Designing a minibinder for ribosomal protein bL9

The target is large ribosomal subunit protein bL9: MKIILTHEVEKLGEAGEVVTVKDGYARNFLLPRGYATVWTKGAQRQIDQIAASRRKRATEDIEQAREIREALEANVLTITKTAGANGRLFGAVSTADVAVVASEVAGKPVDRRSVNLHTNIKSVGEYTGQVKLHADVVANIKVSVIAE

The starting binder is: FFQELIDILQSILDAGDDLNDDKLRDYKSKAKDLMDRFEKYIKKHGDDEDTNIAIVFITIIRILLKDAIKTGDLESLRNDLKDLIKLVKKEMSQ

In silico complex, binder last:
Amino acid sequence: MKIILTHEVEKLGEAGEVVTVKDGYARNFLLPRGYATVWTKGAQRQIDQIAASRRKRATEDIEQAREIREALEANVLTITKTAGANGRLFGAVSTADVAVVASEVAGKPVDRRSVNLHTNIKSVGEYTGQVKLHADVVANIKVSVIAE
Amino acid sequence: FFQELIDILQSILDAGDDLNDDKLRDYKSKAKDLMDRFEKYIKKHGDDEDTNIAIVFITIIRILLKDAIKTGDLESLRNDLKDLIKLVKKEMSQ
Repeated sequence: MKIILTHEVEKLGEAGEVVTVKDGYARNFLLPRGYATVWTKGAQRQIDQIAASRRKRATEDIEQAREIREALEANVLTITKTAGANGRLFGAVSTADVAVVASEVAGKPVDRRSVNLHTNIKSVGEYTGQVKLHADVVANIKVSVIAE
Repeated sequence: FFQELIDILQSILDAGDDLNDDKLRDYKSKAKDLMDRFEKYIKKHGDDEDTNIAIVFITIIRILLKDAIKTGDLESLRNDLKDLIKLVKKEMSQ
């Protein structure tokens, strides 16, 4: 008997899985206890439609991350800070400072927690870092710090 | 059954930015209660294709809520629920 699990069943599968079991096991245990429902073509279609929608969205998310990476890597992220006459900043450049400029350059929000700077930026100059946009997408950024 | 599915889906979507771990657990509990009510009805009156599909929909809702509690990814949850409510409405209109 072909059934759809509605609960996790040890050694059989997880909720949402379609499995084939002995008829007696389904009729006397799984179905009466509400651990499964009978497989139908209509039920399968609903499962397939949600799965397809989730896959499409995951693909679109990684493509968007790649577009943001391309934008960030094509530009130098220019940050203007107050500096003394010798070029030392009054405060170090933060990941939040970089995220603001990165968001402006990408045209989409960039989370400060995704920003990694290779060095502590305390002076004007040119620096590098990374932005993790997706598990599989990392942008290598160039940061230019200039005096106000 | 389908209207009750729409009602719980819309309630979660209407919570919007107020959604937190406590509310997700509350909705997961409500979904479980709804599933138990569906199964009790089916046991008393018998099943048909509509009741089998409704049980699958509520199973999907429970999976989506569990995943959101685990990952904290509320945007994915909202998008999945929007897709699901469209499928429930399509099935109800047949």

All structures and outcomes here are computed rather than measured, with each substitution judged by how a prediction model rates the interface.

1. In the starting binder, K32 grazes target H7, V56 nestles against target I4 and I47, and D67 forms a salt bridge with target R54. What does K32M/V56G/D67E do? The mutant underperforms badly in silico and cannot be placed reliably on the target. Glycine removes a hydrophobic contact and tends to destabilize helices, so V56G is a plausible, unproven cause.

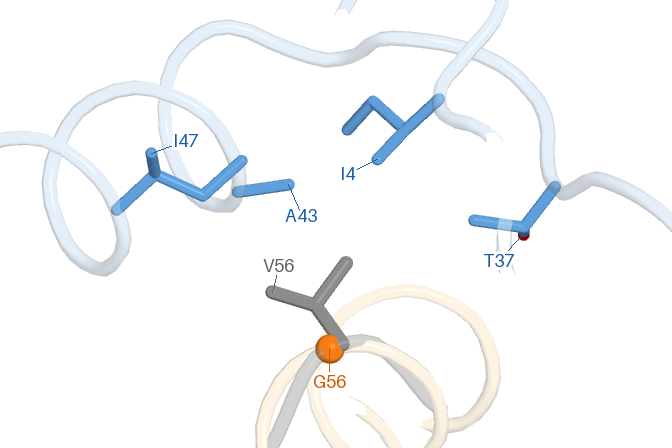
V56G laid onto the earlier pose near target I4, T37, A43 and I47, with the old side chain gray, the new orange and target residues blue. In every panel, a dashed line is a polar contact in that particular model; only those that persist from model to model count as bonds in the text.

2. F57, on the binder's third helix, rests against target Q46. How does F57L fare? It comes out behind in the prediction, with an uncertain pose. Leucine may suit Q46 less well than a flat ring does, but no contacts are available to confirm this.

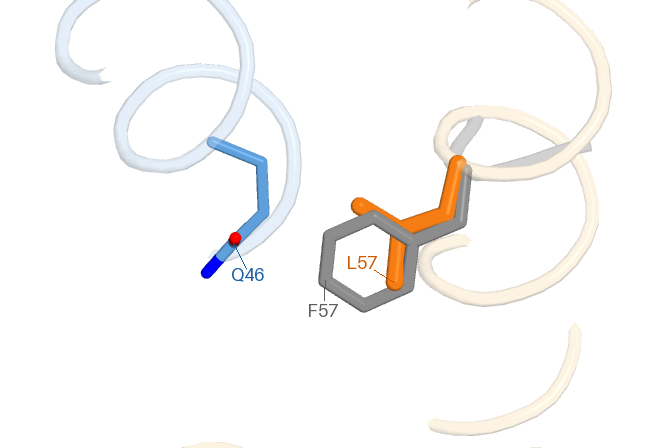
F57L beside target Q46.

3. Binder I63 touches target A15, L64 touches target R54, and L87 touches target Q49 and I50. What follows from I63V/L64N/L87A? The mutant falls far behind in the prediction and has no dependable pose. All three substitutions reduce nonpolar surface, which may together weaken packing.

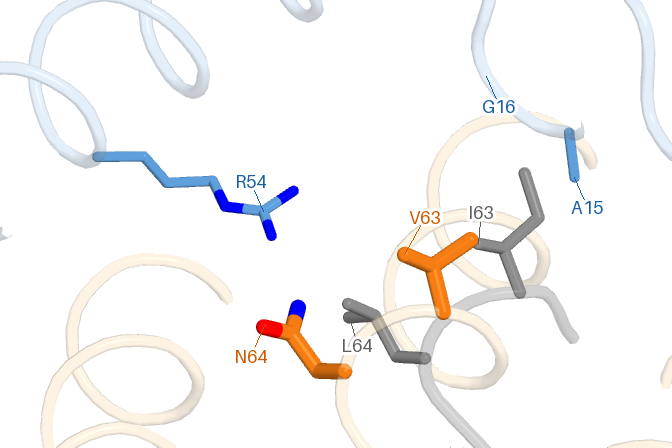
I63V/L64N near target A15, G16 and R54.

4. With binder L64 against target R54, L87 against target Q49 and I50, and E91 paired with target R45, how does L64M/L87D/E91I compare? It underperforms by a wide margin in silico, and its placement is unresolved. Putting a charge beside I50 and removing the partner of R45 could both be costly.

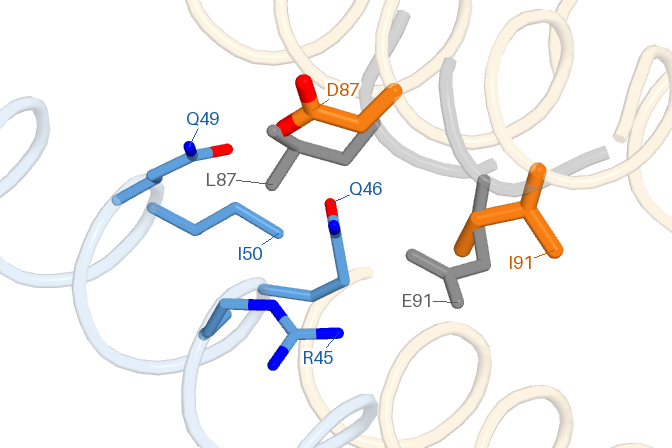
L87D/E91I near target R45, Q46, Q49 and I50.

5. Binder I53 covers target G42 and A43, L64 meets target R54, and K90 has no lasting target contact. What about I53P/L64V/K90Q? The prediction puts it behind the incumbent, without a trustworthy pose. Proline lacks the backbone hydrogen that helices use for bonding, so it may distort helix 3, though the other substitutions could contribute.

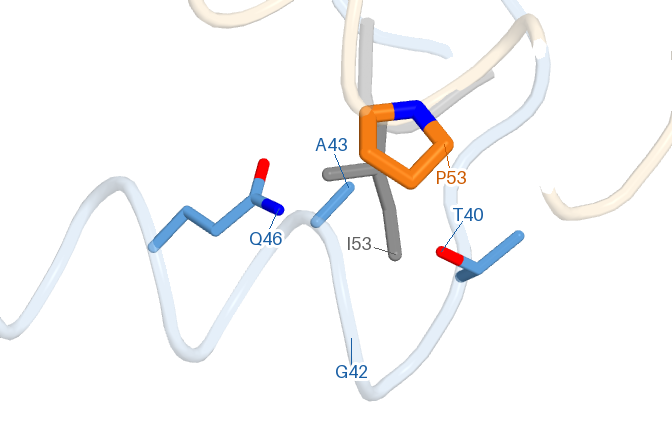
I53P near target T40, G42, A43 and Q46.

6. On binder helix 4, D80 pairs with target R54 and R57, D83 bonds to target S53 and R57, and L87 meets target Q49 and I50. Where does D80S/D83T/L87V land? Far behind in the prediction, with no settled pose. Removing two negative charges opposite the arginines is a likely reason, alongside the smaller side chain at 87.

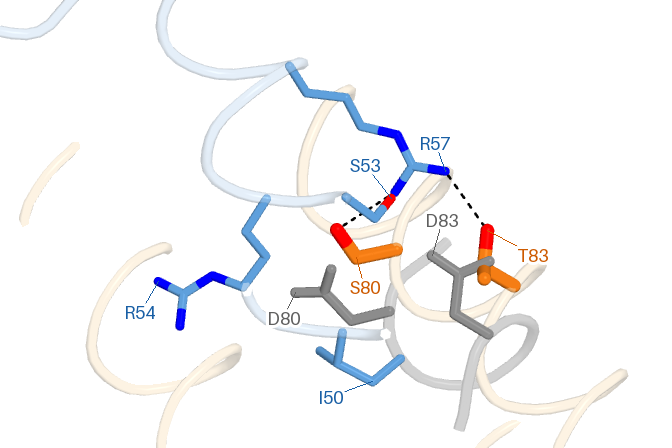
D80S/D83T near target I50, S53, R54 and R57.

7. Binder D67 forms a salt bridge with target R54. What does D67E do alone? It outperforms the starting design in silico and becomes the incumbent. The bridge remains, and glutamate's extra carbon may let it form more comfortably. The first mutant's loss therefore probably came from its other substitutions.

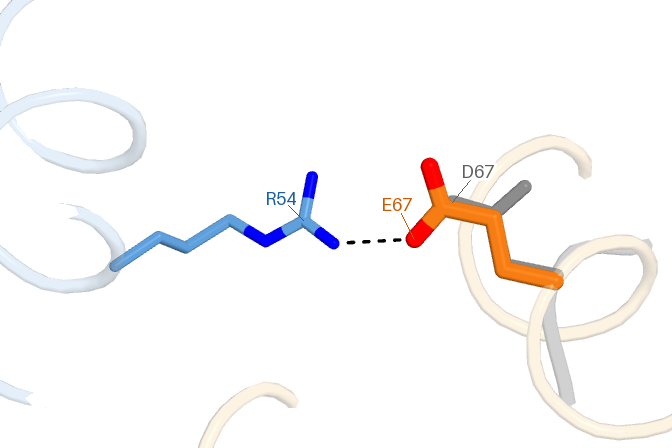
D67E beside target R54.

8. Binder R62 only brushes target T6 and H7. Does R62Q matter? Yes, it underperforms the incumbent in silico. Q62 brushes T6 alone, and binder M35 also loses H7, suggesting that arginine's reach helps hold this target loop.

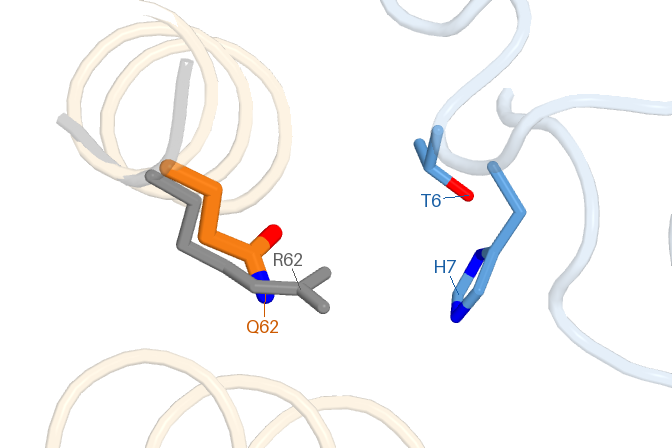
R62Q near target T6 and H7.

9. Binder M35 lies against target T6 and H7, E49 skims target T40 and G42, and E67 pairs with target R54. How does M35F/E49R/E67V perform? It comes out far behind in the prediction, its pose uncertain. Valine cannot keep the salt bridge, but the rigid ring at 35 or the reversed charge at 49 may also be responsible.

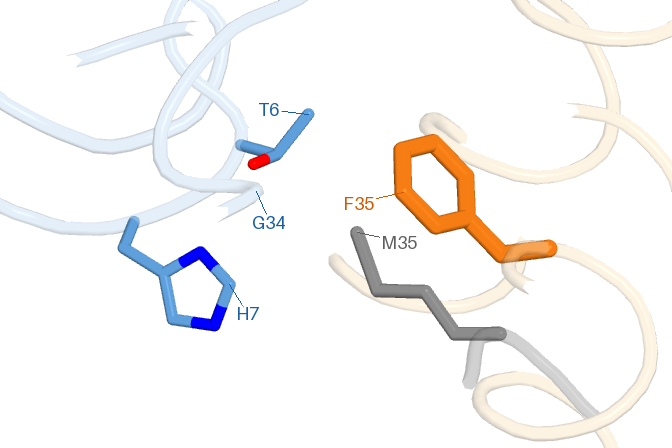
M35F near target T6, H7 and G34.

10. Binder E39 lightly contacts target H7 and G34, N52 hydrogen-bonds to target T37 and touches T40, and N79 meets target R57. What comes of E39I/N52V/N79A? The mutant comes out ahead in the prediction, and all three substitutions carry forward. I39 settles against G34, V52 against V38 and T40, and A79 against R57. Binder K43 gains contact with target P32 and E49 bonds to the target G42 backbone, while M35 loses H7. Nonpolar side chains may fit these spots better, though none can be credited individually.

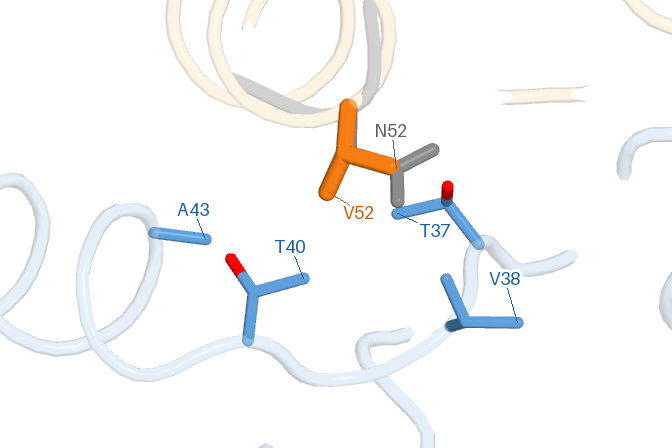
N52V near target T37, V38, T40 and A43.

11. Binder I63 sits against target A15. What changes with I63N? The mutant is about level in silico, so the incumbent stays. Asparagine hydrogen-bonds to the A15 backbone, perhaps compensating for the lost hydrophobic contact.

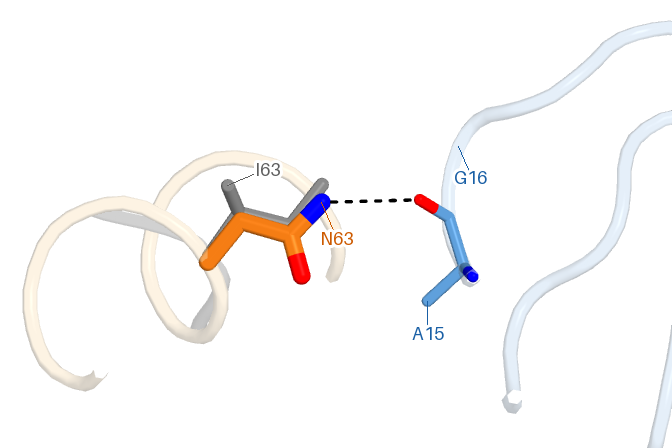
I63N near target A15 and G16.

12. Binder E49 bonds to the target G42 backbone, E67 pairs with target R54, and L84 just reaches target I50. What is the effect of E49D/E67D/L84K? It underperforms heavily in silico, with no reliable placement. E67D undoes an earlier gain, the shorter D49 may miss its partner, and K84 brings charge near a hydrophobic residue.

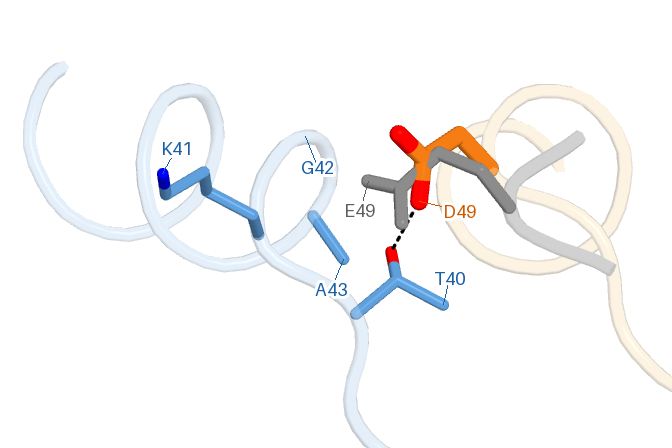
E49D near target T40, K41, G42 and A43.

13. Binder F57 still leans on target Q46. How does F57T fare? It roughly ties in the prediction and is not kept. Threonine hydrogen-bonds to Q46, while binder K43, I53 and E91 lose contacts with target P32, A43 and Q46, respectively. The new bond, which leucine could not offer, may offset losing the ring.

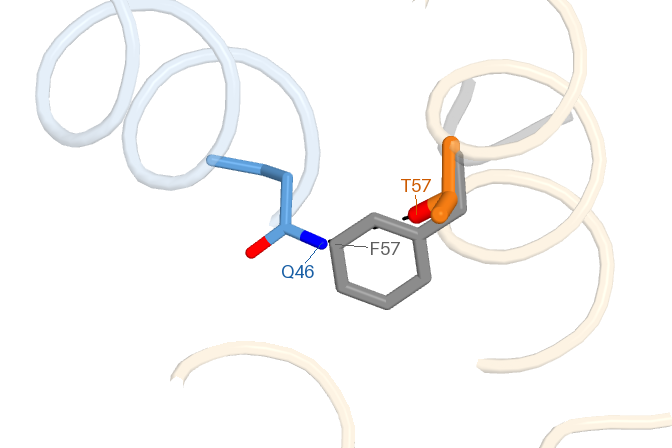
F57T beside target Q46.

14. Binder D47, in a loop, touches target V38, while I60 meets target I50 and L64 meets target R54. What does D47Y/I60Y/L64F bring? It outperforms the incumbent in silico and replaces it. Y47 spreads across L31, T37 and V38, Y60 spans G16 and I50, and F64 stays against R54. Binder D80 loses its packing with R54, and D83 trades its hydrogen bond to target S53 for packing. The rings probably help by covering more surface, but their separate shares are unknown.

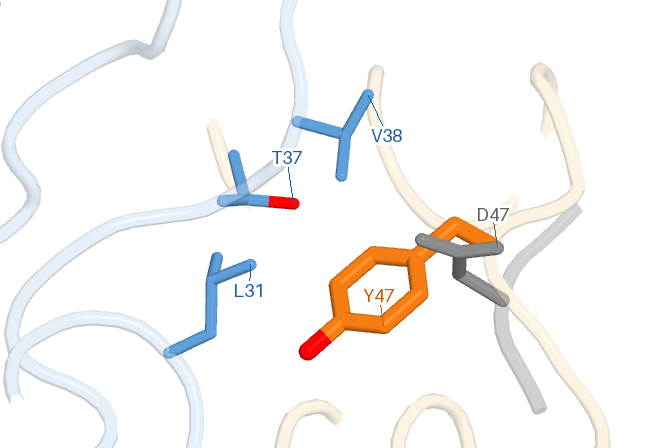
D47Y near target L31, T37 and V38.

15. Binder K43 touches target P32 and hydrogen-bonds to its backbone. Does K43L make a difference? Hardly any in silico, and lysine is retained. Leucine keeps the contact without the bond, suggesting that nonpolar contact is enough here.

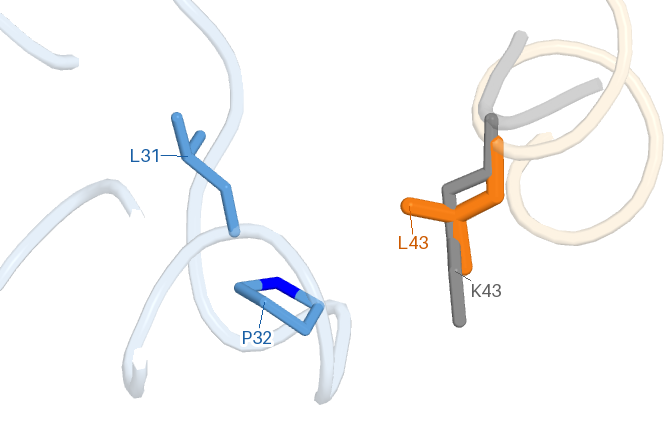
K43L near target L31 and P32.

16. Binder K43 holds target P32, T59 touches target T6 and A15, and Y60 spans target G16 and I50. How does K43W/T59Y/Y60W compare? The prediction leaves it far behind. W43 reaches P32 and R33, and Y59 bonds to the A15 backbone and takes over G16, leaving W60 with only I50. Binder D83 and E91 gain polar contacts, but I39 loses target G34 and Y47 loses target L31 and T37. The added bulk may push the binder out of position.

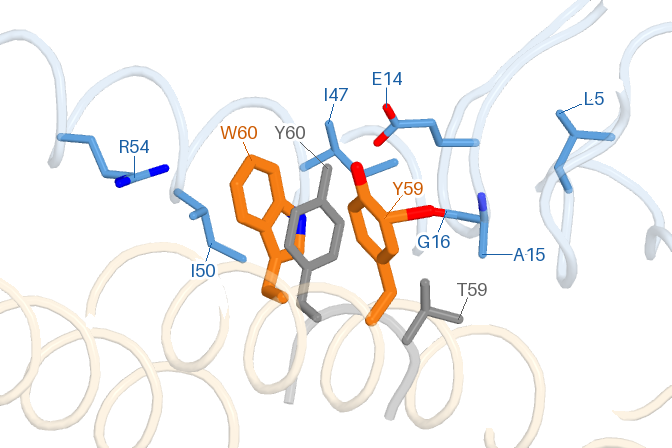
T59Y/Y60W near target L5, E14, A15, G16, I47, I50 and R54.

17. Binder I53 covers target G42 and A43, D80 pairs with target R54 and R57, and E91 hydrogen-bonds to target Q46. What results from I53F/D80S/E91P? The mutant underperforms sharply in silico. F53 adds contact and a backbone hydrogen bond with Q46, but S80 only grazes R57 and P91 makes no stable contact. Binder Y47, E49 and V56 also lose target L31, G42 and I47, respectively. The missing salt bridges and disturbed packing probably outweigh the additions.

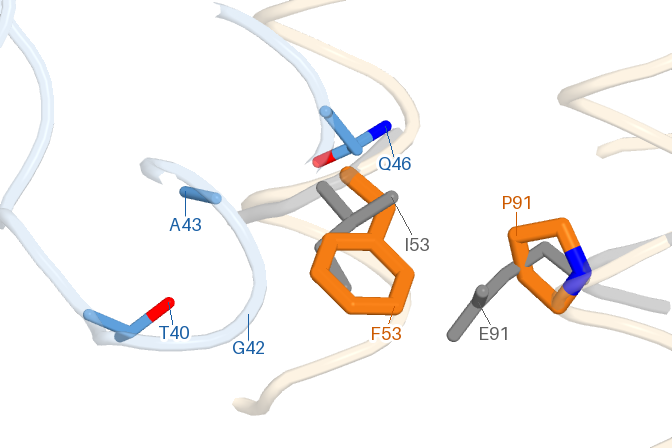
I53F/E91P near target T40, G42, A43 and Q46.

18. Binder E49 touches target T40 and bonds to the G42 backbone, V52 also meets T40, and Y60 spans target G16 and I50. Where does E49T/V52H/Y60E end up? It comes out far behind in the prediction. T49 loses hold of the target, H52 bonds to T37 while touching V38 and T40, and E60 keeps only I50. Binder R62 and D83 gain hydrogen bonds, but Y47 loses all three target partners. The new bonds apparently cannot replace the lost aromatic packing.

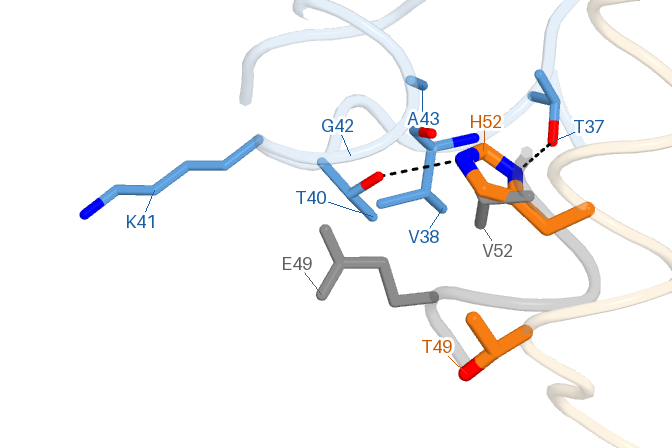
V52H/E49T near target T37, V38, T40, K41, G42 and A43.

The best design is mutant 14, which carries E39I/D47Y/N52V/I60Y/L64F/D67E/N79A and far outperforms the start in silico, with a confidently predicted interface: FFQELIDILQSILDAGDDLNDDKLRDYKSKAKDLMDRFIKYIKKHGYDEDTVIAIVFITYIRIFLKEAIKTGDLESLRADLKDLIKLVKKEMSQ

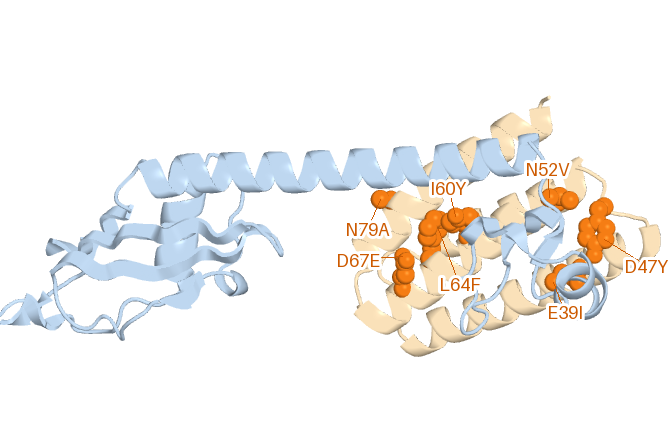
The final complex, with the target pale blue, the binder pale orange and side chains that differ from the start as orange spheres.

The predictions favor a hydrophobic face on helix 3, with binder I53 over target G42 and A43, V56 against target I4 and I47, and L84 and L87 nearby on helix 4. They favor aromatic rings, tested as a group: Y47 on target L31, T37 and V38, Y60 on target G16 and I50, and F64 on target R54. Nonpolar residues at binder 39, 52 and 79 also help as a set.

Target R54 and R57 appear to want acidic partners at binder 67, 80 and 83, with glutamate preferred to aspartate at 67. Binder R62 near target H7 and E49 near target G42 are worth keeping. Position 43 tolerates leucine, while 57 and 63 accept polar residues that can hydrogen-bond.

The predictions disfavor leucine at 57 and glutamine at 62. On the less certain evidence of combined substitutions, they also discourage glycine or proline in the contact helices, charges facing target I50, removal of the acids, and extra bulk at binder 59 and 60 together.